Swapping side chains on an antibody Fv against a bacterial EthD domain protein

The target here is an EthD domain-containing protein from bacteria, and the chain shown may be just one domain of it.

Target sequence: MINVSILYPYSATARFDFDYYLQQHMPLASKLLAPALLDMRVEKGISGSQPGSSPNFTALCQLQFESVESFLAAFMPIAGQLQGDIANFTDITPQIQFSEILLG

The binder sits mostly against target helix residues running from Val68 to Ile86, with Pro77 in a loop and Ile96 and Phe98 on strands nearby. Much of that surface is greasy (Val68, Phe71, Leu72, Phe75, Met76), with polar spots at Glu69, Ser70 and Gln83.

The binder is an antibody Fv, a heavy-chain variable domain paired with a light-chain one. Residues are numbered sequentially along each chain, not by an antibody scheme.

Starting binder, heavy chain then light chain: VH: EVQLVQSGAEVKKPGESLKISCQAFGYDFTDHYIEWIRQMPGQGLEWIGLIYPYLDFINYNENFKGQATLSADKSSSTAYLQWSSLKASDTAMYFCARTNQEGGRPTALGYWGQGTMVTVSS VL: DVVMTQTPLSLPVTPGEPASISCTSGQSILDSDGEYLLHWYLQKPGQSPKLLIYKVSNRFSGVPDRFSGSGSGTDFTLKISRVEAEDVGVYFCSQSSYTGSTFGQGTKLEIK

Co-folded model of the target and the binder:
């Protein structure tokens, strides 16, 4: 089991439209990545660990797949559709990480 | 038409570094793996690694981890192979190549660059 | 690391005669989709390798129909029904994967 993290770095001037993201983009992603996509979680950044600090990330998306290969097989054919939709909710360039799930 | 154009031949000394470019034409550069292969003089083909440029997803041959570095510049549709601390045994022809099919699996290599000859000698 | 073994390593052929090259993998190369990602390339002198056959038996675009591939399990074969002078070069079999592609040692086909 692996996790694909899509991390949207915080910037005071960046745009992130959570309503569009949750109501349009994420349902599109779920449809296009089915049936390989096993779980989906979205988080909105609150703050860093220091009092009053800005979050390190405005938004975090966690996608669970059986393997990195399973993700790539599902994603690469439809990558253009998801990429083409990014400008509709954000001007942030996401950071993407693959992780093995060791606990959870 | 799909075309991969590599940078020109290089002559290097042991200990120097290498950076080879591979510019892609005739397709969406971010949609396909770019793979790197080398061929030592009179020998067979060795797979170095692959990159999926859209995500900078990279896998290396274990034998070349720590020596080879793959990267891509999406704005110029160019993949790069870097090699640190060259040895005489790194004298080889270096190829970039792209898969013959679209999709998420690394399949056969239908399109090859012309090769970049790298000679490492004192 | 999947070892690909070719035989013969040198193949002198009279023009117009058939030729056959074997490729054996050291372990199963059947992927999770039930396919063999087993391919054949020709490298002519001074040139880059060129794809001939992909996924065991599929001819790549522009490859003459005198080239054919077959096999399953760990044993695969490239056949040339009638060798021509332009077929001279080194033939490589290969398996592909996310974690490492490997190539056979090559078979040098020559006109005798």
């Amino acid at each position: 089991m692996i996790n694909v993290s899509i991390l949207y770095p915080y910037s005071a001037t960046a745009r992130f439209d959570f309503d569009y993201y949750l109501q349009q983009h994420m349902p599109l992603a779920s449809k296009l990545l089915a049936p390989a996509l096993l779980d989906m979680r979205v988080e909105k950044g609150i703050s860093g660990s220091q009092p009053g600090s800005s979050p390190n990330f405005t938004a975090l998306c966690q996608l669970q797949f059986e393997s990195v290969e399973s993700f790539l097989a599902a994603f690469m054919p439809i990558a253009g559709q998801l990429q083409g939709d990014i400008a509709n909710f954000t001007d942030i360039t996401p950071q993407i990480q693959f992780s093995e799930i060791l606990l959870g | 038409e799909v075309q991969l154009v590599q940078s020109g031949a290089e002559v290097k000394k042991p200990g120097e570094s290498l950076k080879i470019s591979c510019q892609a034409f005739g397709y969406d550069f971010t949609d396909h793996y770019i793979e790197w292969i080398r061929q030592m003089p009179g020998q067979g083909l060795e797979w170095i690694g692959l990159i999926y440029p859209y995500l900078d997803f990279i896998n290396y041959n274990e034998n070349f981890k720590g020596q080879a570095t793959l990267s891509a510049d999406k704005s110029s549709s160019t993949a790069y192979l870097q090699w640190s601390s060259l040895k005489a045994s790194d004298t080889a022809m270096y190829f970039c190549a792209r898969t013959n099919q679209e999709g998420g699996r690394p399949t056969a290599l239908g399109y090859w660059g012309q090769g970049t000859m790298v000679t490492v000698s004192s | 690391d999947v070892v690909m073994t070719q035989t013969p390593l040198s193949l002198p052929v009279t023009p117009g005669e058939p030729a056959s090259i074997s490729c054996t993998s050291g372990q199963s190369i059947l992927d999770s989709d039930g396919e063999y990602l087993l391919h054949w390339y020709l490298q002519k002198p001074g040139q880059s390798p060129k794809l001939l056959i992909y996924k065991v038996s599929n001819r790549f675009s522009g490859v003459p129909d005198r080239f054919s591939g077959s096999g399953s399990g760990t044993d695969f074969t490239l056949k040339i029904s009638r060798v021509e002078a332009e077929d001279v070069g080194v033939y490589f079999c290969s398996q592909s994967s996310y974690t490492g592609s490997t190539f056979g040692q090559g078979t040098k086909l020559e006109i005798k």

In the starting model, heavy-chain Tyr33, Tyr52, Tyr54, Leu55 and Phe57 and light-chain Tyr98 make the main contacts. Nothing here has been measured at the bench: the structures are modelled, and each effect is called from a structure prediction model's own score for the interface. Each variant is built on the incumbent, the best design so far.

1. The first swap is heavy-chain Tyr54Glu, in CDR-H2. Tyr54 lies against the target's Phe75 and Gln83. Introducing Glu here is predicted to keep the binder's affinity for the target, so the incumbent stays as it is. In the model, Glu54 hydrogen-bonds to Gln83 but no longer contacts Phe75. Probably a polar contact gained roughly offsets an aromatic one lost.

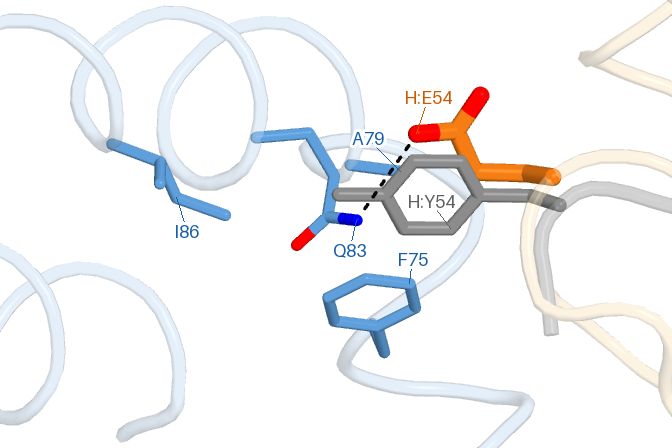
Close-up of heavy-chain Tyr54Glu near target Phe75, Ala79, Gln83 and Ile86, with the old side chain gray, the new one orange and the target blue. Each close-up shows one of several predicted models, with close polar atoms joined by dashes; the description keeps to bonds found in a majority of the models.

2. Next is heavy-chain Tyr33Ile, in CDR-H1, where Tyr33 rests on the target's Met76. Status of the swap: predicted affinity improves over the incumbent, and Ile33 is carried forward. It still covers Met76, and now heavy-chain Pro106 and light-chain Tyr98 reach Met76 too, with Tyr98 also touching Ala73. A likely reading is that a smaller, still greasy side chain lets its neighbors share this patch.

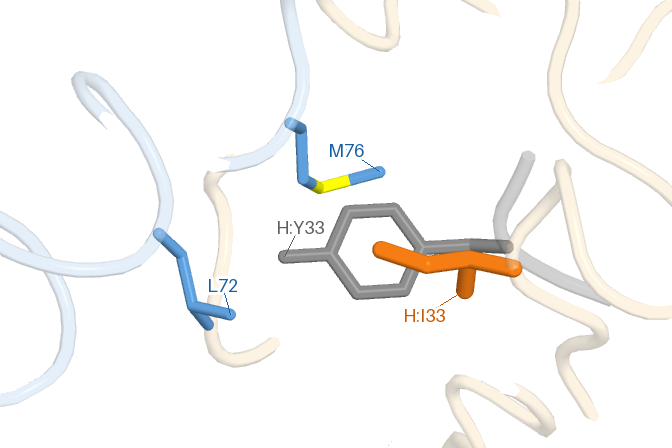
Close-up of heavy-chain Tyr33Ile near target Leu72 and Met76.

3. This variant pairs heavy-chain Gln101Ile (CDR-H3) with light-chain Thr99Ser (CDR-L3). Gln101 only grazes the target's Met76, and Thr99 has no lasting contact. The pair is predicted to make the binder hold the target much worse, and neither swap is kept. The model finds no arrangement it trusts, so new contacts can't be read. The old contacts are too slight to explain so large a drop, and the two swaps can't be separated.

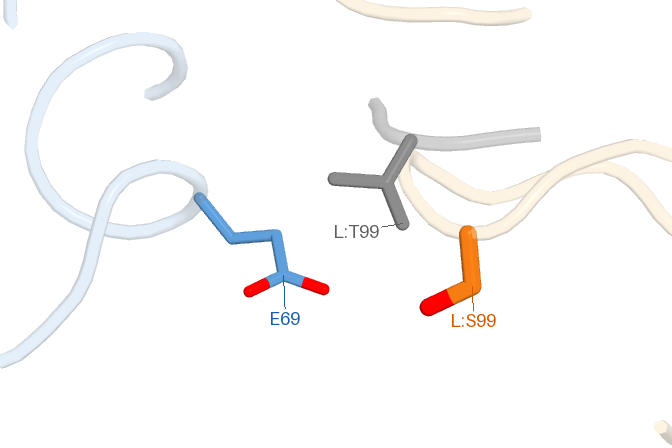
Close-up of light-chain Thr99Ser near target Glu69, with the variant laid onto the earlier design's pose.

4. Light-chain Asp33Glu, in CDR-L1, is tried alone. Asp33 has no steady contact with the target. The variant looks like neither a better nor a worse binder than the incumbent, by prediction, so Asp33 stays for now. Glu33 makes no steady contact either. The charge is unchanged and the side chain only slightly longer, which fits a neutral result.

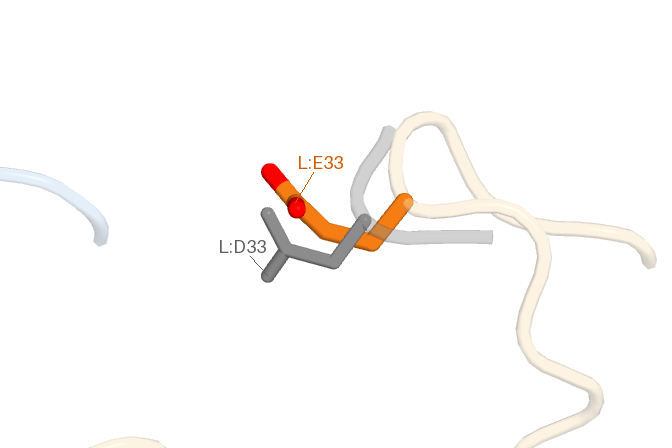
Close-up of light-chain Asp33Glu, with no target residue close enough to be drawn.

5. Three heavy-chain swaps come together: Tyr52Asn in CDR-H2, plus Arg105Ser and Pro106Tyr in CDR-H3. Tyr52 spans the target's Leu72, Phe75 and Met76, Arg105 lies on Pro77, and Pro106 on Met76. Introducing all three is predicted to lower affinity for the target by a wide margin, and the incumbent stands. The modelled pose is unreliable. Asn is small and polar, a poor match for the greasy surface under Tyr52, but the blame can't be divided among the three.

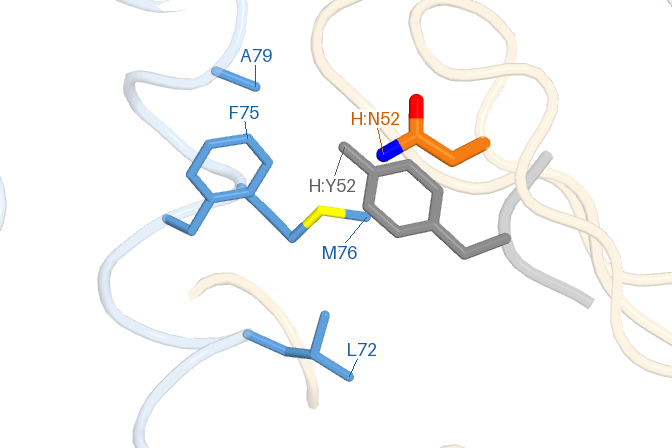
Close-up of heavy-chain Tyr52Asn near target Leu72, Phe75, Met76 and Ala79.

6. Another triple: heavy-chain Ile34Leu (CDR-H1) with light-chain Asp33Glu and Tyr36Thr (CDR-L1). None of the old residues has a steady contact with the target. Status of the trio: predicted affinity improves over the incumbent, and all three are carried forward. Glu33 now just brushes Ala73, while Leu34 and Thr36 still touch nothing steadily. The contacts don't account for the gain. Asp33Glu alone was neutral in variant 4, so the benefit may come from the other two or from the combination.

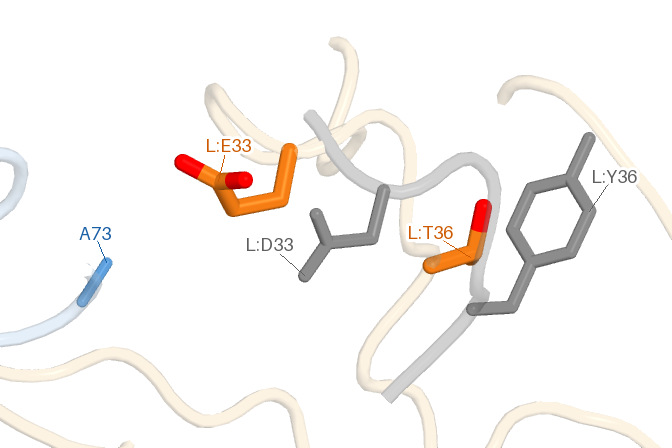
Close-up of light-chain Asp33Glu and Tyr36Thr near target Ala73.

7. Two CDR-H2 swaps follow, heavy-chain Tyr52Phe and Phe57Asn. Tyr52 covers the target's Leu72, Phe75 and Met76, and Phe57 covers Val68, Leu72 and Phe98. Together they are predicted to make the binder hold the target far worse, and both are dropped. No dependable pose comes out. Asn57 would put a polar group against a greasy patch, a plausible cause, though Tyr52Phe, which removes only a hydroxyl, may contribute.

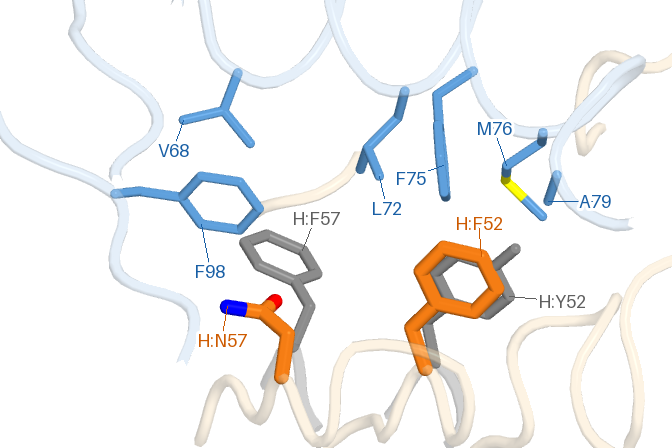
Close-up of heavy-chain Tyr52Phe and Phe57Asn near target Val68, Leu72, Phe75, Met76, Ala79 and Phe98.

8. Here heavy-chain Leu55Met and Phe57Leu (CDR-H2) join light-chain Tyr98Ser (CDR-L3). Leu55 sits on the target's Phe71 and Phe75, Phe57 on Val68, Leu72 and Phe98, and Tyr98 on Glu69, Leu72, Ala73 and Met76. The variant looks like a worse binder than the incumbent, by prediction, so nothing is kept. The pose shifts. Met55 adds Ile96 and Phe98, Leu57 adds Phe71, and heavy-chain Ile33, Asn59 and Pro106 pick up contacts, yet Ser98 only skims Glu69. Losing the broad aromatic surface of Tyr98 may outweigh those gains, though the swaps aren't isolated.

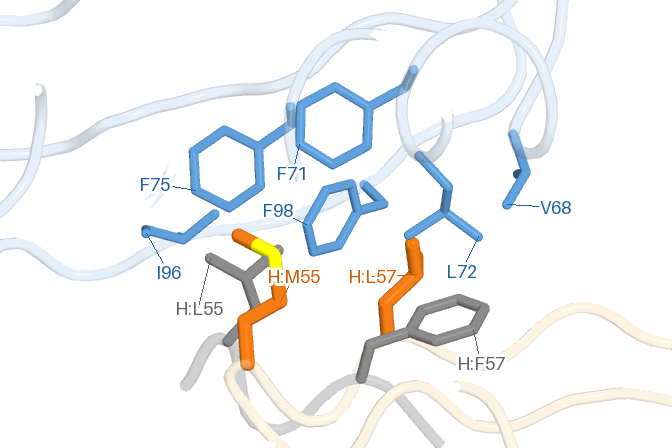
Close-up of heavy-chain Leu55Met and Phe57Leu near target Val68, Phe71, Leu72, Phe75, Ile96 and Phe98.

9. Now heavy-chain Arg105Trp and Pro106Val (CDR-H3) are combined with light-chain Tyr98Val. Arg105 hydrogen-bonds to the backbone of the target's Ala73, Pro106 lies on Met76, and Tyr98 covers Glu69, Leu72, Ala73 and Met76. Introducing the three is predicted to lower affinity sharply, and the incumbent stays. Trp105 covers Ala73, Met76 and Pro77, Val106 scarcely meets Leu72, and Val98 reaches Val68, Glu69 and Leu72. Trp can't replace the hydrogen bond to Ala73's backbone in this model, which may be part of the cost.

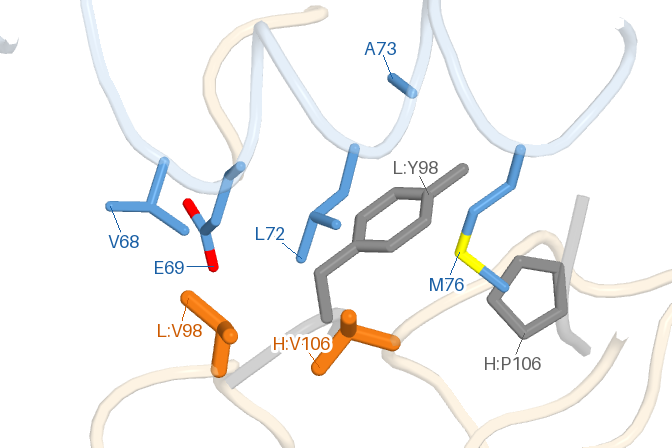
Close-up of light-chain Tyr98Val and heavy-chain Pro106Val near target Val68, Glu69, Leu72, Ala73 and Met76.

10. Heavy-chain Arg105Ser goes in with light-chain Tyr98Leu. The old residues are those just described: Arg105 bonded to Ala73's backbone, and Tyr98 spread over Glu69, Leu72, Ala73 and Met76. Status of the pair: predicted affinity is greatly diminished versus the incumbent, so neither is kept. Ser105 hardly meets Ala73, and Leu98 keeps only Glu69 and Leu72. Both new side chains are smaller and appear to reach less of the target.

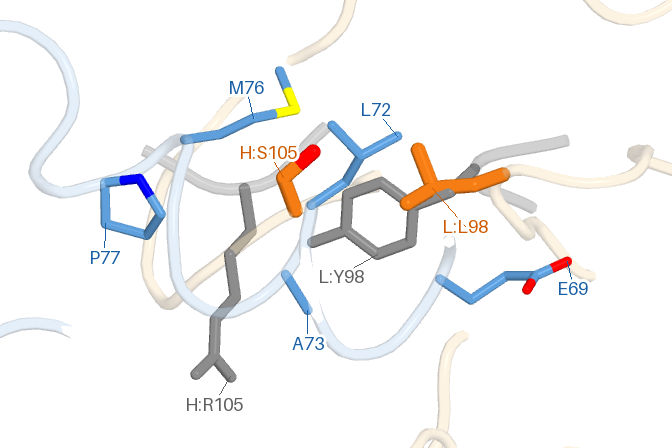
Close-up of light-chain Tyr98Leu and heavy-chain Arg105Ser near target Glu69, Leu72, Ala73, Met76 and Pro77.

11. Back in CDR-H2, the swaps are heavy-chain Leu55Ile and Phe57Asp. Leu55 touches the target's Phe71 and Phe75, and Phe57 touches Val68, Leu72 and Phe98. The pair is predicted to make the binder hold the target far worse, and the incumbent is unchanged. The pose can't be trusted. A charged Asp facing that greasy patch is the likelier problem, since Leu to Ile is a mild change, but the test doesn't prove it.

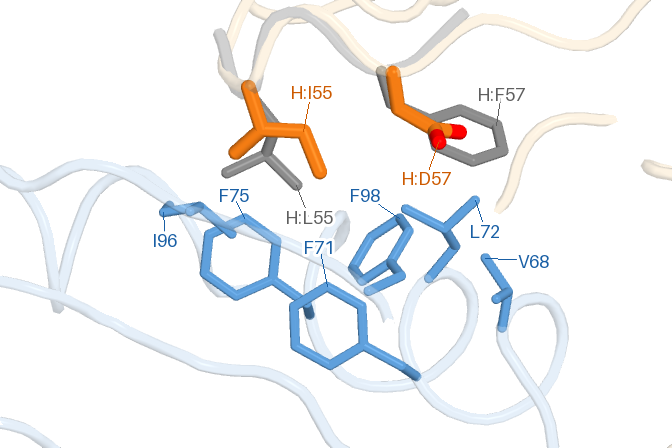
Close-up of heavy-chain Leu55Ile and Phe57Asp near target Val68, Phe71, Leu72, Phe75, Ile96 and Phe98.

12. Heavy-chain Tyr52Ile is paired with light-chain Glu33Phe. Tyr52 covers the target's Leu72, Phe75 and Met76, while Glu33 only brushes Ala73. The variant looks like a much worse binder than the incumbent, by prediction, and is set aside. Phe33 now sits firmly on Ala73 and heavy-chain Leu55 gains Ile96, but Ile52 loses Phe75 and heavy-chain Ile33 loses Met76. Ile has no aromatic ring to offer Phe75, which may matter here.

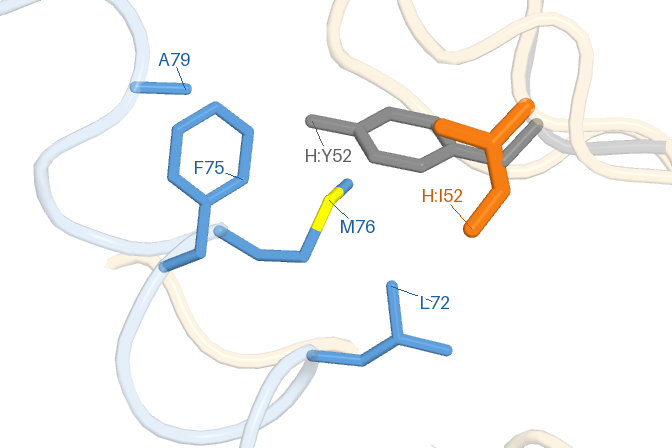
Close-up of heavy-chain Tyr52Ile near target Leu72, Phe75, Met76 and Ala79.

13. Heavy-chain Leu55Trp is tried alone. Leu55 rests on the target's Phe71 and Phe75. Introducing Trp is predicted to lower affinity by a wide margin, so Leu55 stays. Trp55 touches more, not less: Val4, Ile6, Phe71, Phe75, Ile96 and Phe98. The contacts alone don't explain the drop; perhaps so bulky a side chain strains the fit.

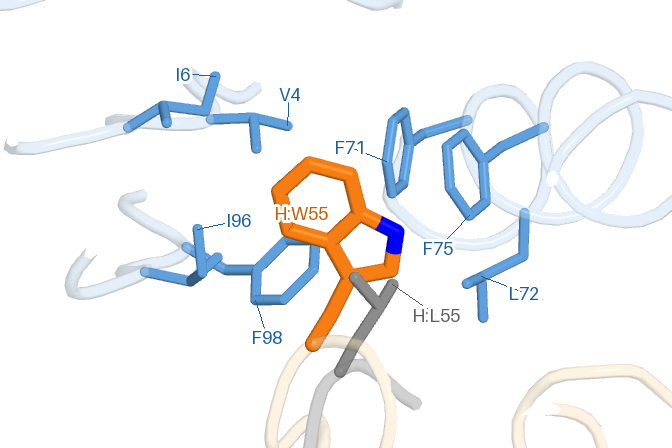
Close-up of heavy-chain Leu55Trp near target Val4, Ile6, Phe71, Leu72, Phe75, Ile96 and Phe98.

14. Heavy-chain Tyr54Gln and Phe57Lys change together. Tyr54 lies on the target's Phe75 and Gln83, and Phe57 on Val68, Leu72 and Phe98. Status of the pair: predicted affinity falls far below the incumbent's, and neither is kept. Both new residues lose steady contact with the target. A charged Lys is a poor substitute for Phe on a greasy patch, which probably contributes.

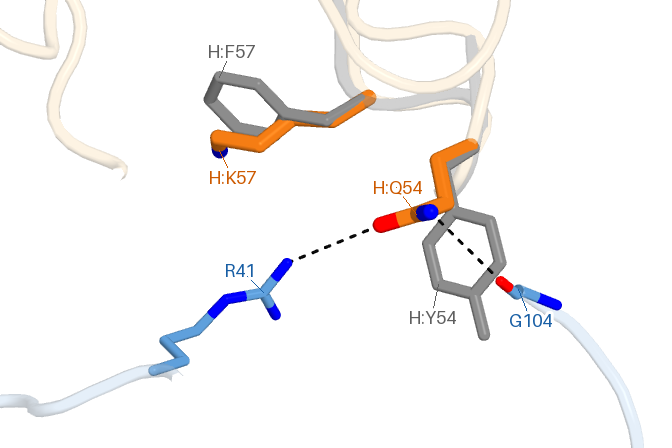
Close-up of heavy-chain Tyr54Gln and Phe57Lys near target Arg41 and Gly104, with the old binder laid onto the new pose.

15. Heavy-chain Gly103Asp, in CDR-H3, is next. Gly103 only grazes the target's Pro77. The swap is predicted to make the binder hold the target no differently, and Gly103 stays. Asp103 grazes Pro77 just as lightly, so the added charge seems to meet little either way.

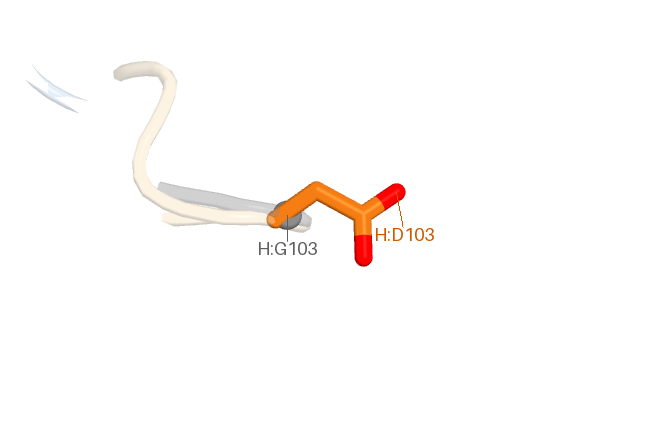
Close-up of heavy-chain Gly103Asp, with no target residue close enough to be drawn.

16. Three swaps again: heavy-chain Tyr52Phe and Arg105Gly with light-chain Glu33Asp. Tyr52 covers the target's Leu72, Phe75 and Met76, Arg105 hydrogen-bonds to Ala73's backbone, and Glu33 brushes Ala73. The variant looks like a far worse binder than the incumbent, by prediction, and is dropped. The pose is again unreliable. Gly105 has no side chain to make Arg's hydrogen bond, a likely but unisolated part of the loss.

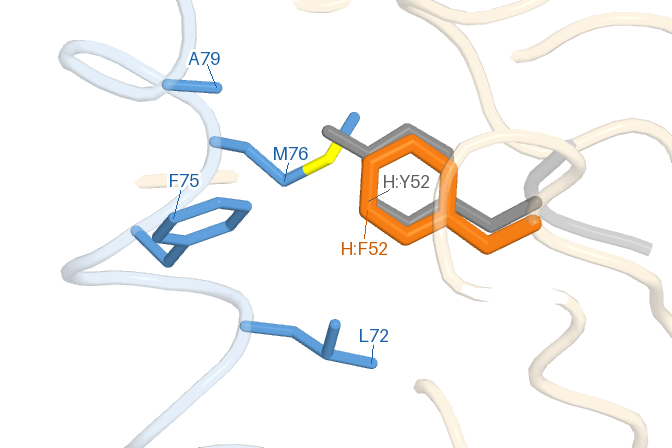
Close-up of heavy-chain Tyr52Phe near target Leu72, Phe75, Met76 and Ala79.

17. Heavy-chain Ala108Gly (CDR-H3) is combined with light-chain Thr99Ile (CDR-L3). Neither old residue has steady contact with the target. Introducing the pair is predicted to raise affinity for the target, and both are carried forward. Ile99 now covers Val68, and light-chain Ser32 gains Ser70, while light-chain Tyr98 lets go of Met76. Gly108 still touches nothing. Greasy Ile against greasy Val68 is a sensible partial reason, but Ala108Gly isn't ruled out.

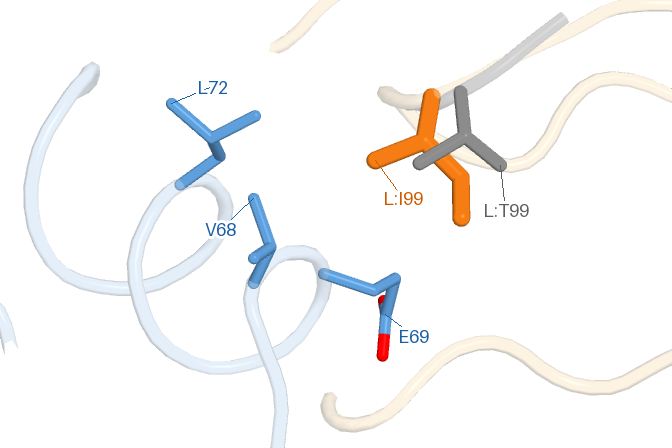
Close-up of light-chain Thr99Ile near target Val68, Glu69 and Leu72.

18. Last comes heavy-chain Asp31Glu, in CDR-H1, where Asp31 just grazes the target's Met76. Status of the swap: predicted affinity is retained from the incumbent, and Asp31 stays. Glu31 grazes Met76 in the same way, and the charge is the same, so little change is expected.

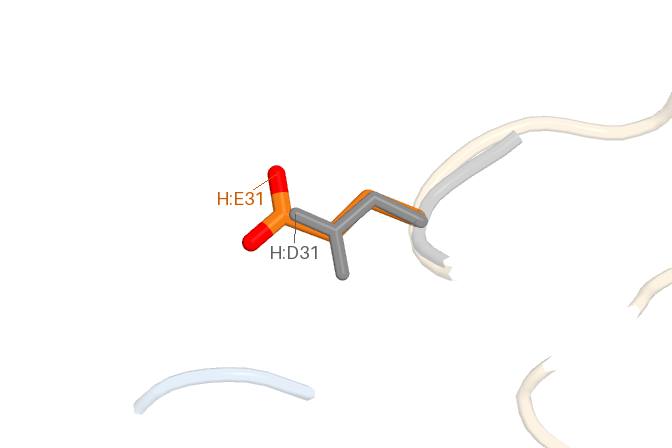
Close-up of heavy-chain Asp31Glu, with no target residue close enough to be drawn.

The best design overall is therefore the one from variant 17. It carries heavy-chain Tyr33Ile, Ile34Leu and Ala108Gly with light-chain Asp33Glu, Tyr36Thr and Thr99Ile, and is predicted to bind far better than the start.

Final binder, heavy chain then light chain: VH: EVQLVQSGAEVKKPGESLKISCQAFGYDFTDHILEWIRQMPGQGLEWIGLIYPYLDFINYNENFKGQATLSADKSSSTAYLQWSSLKASDTAMYFCARTNQEGGRPTGLGYWGQGTMVTVSS VL: DVVMTQTPLSLPVTPGEPASISCTSGQSILDSEGETLLHWYLQKPGQSPKLLIYKVSNRFSGVPDRFSGSGSGTDFTLKISRVEAEDVGVYFCSQSSYIGSTFGQGTKLEIK

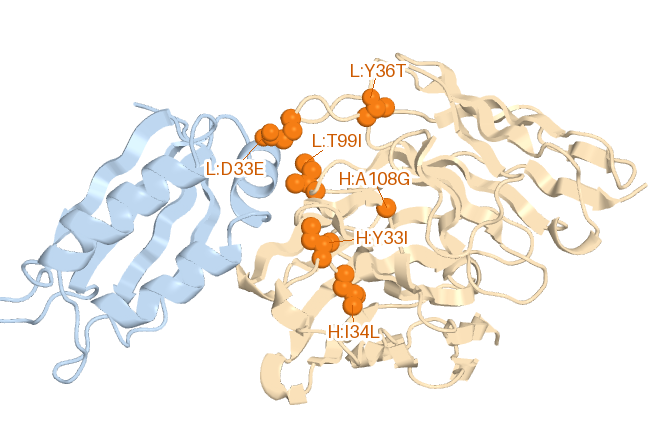
The whole final complex, with the target pale blue, the binder pale orange and the side chains that differ from the start as orange spheres.

So what does this target want? The predictions favor a greasy, partly aromatic CDR-H2 against the helix and strands. Keep heavy-chain Tyr52 over Leu72, Phe75 and Met76, and Phe57 over Val68, Leu72 and Phe98; every variant that changes either is predicted worse, though always alongside other swaps. Avoid polar or charged residues at 57. Keep Leu55 as well: Trp fails there on its own, while Met and Ile were tested only in company. Position 54 is more forgiving, since Glu is tolerated beside Gln83.

At heavy-chain 33, a mid-sized greasy Ile suits Met76 better than Tyr. In CDR-H3, Arg105 and its hydrogen bond to Ala73's backbone look worth keeping, as does Pro106 on Met76, though neither was tested alone. On the light chain, hold on to the broad ring of Tyr98, with the same caveat, and favor a greasy Ile at 99 to meet Val68. More contact isn't automatically better, as Leu55Trp shows.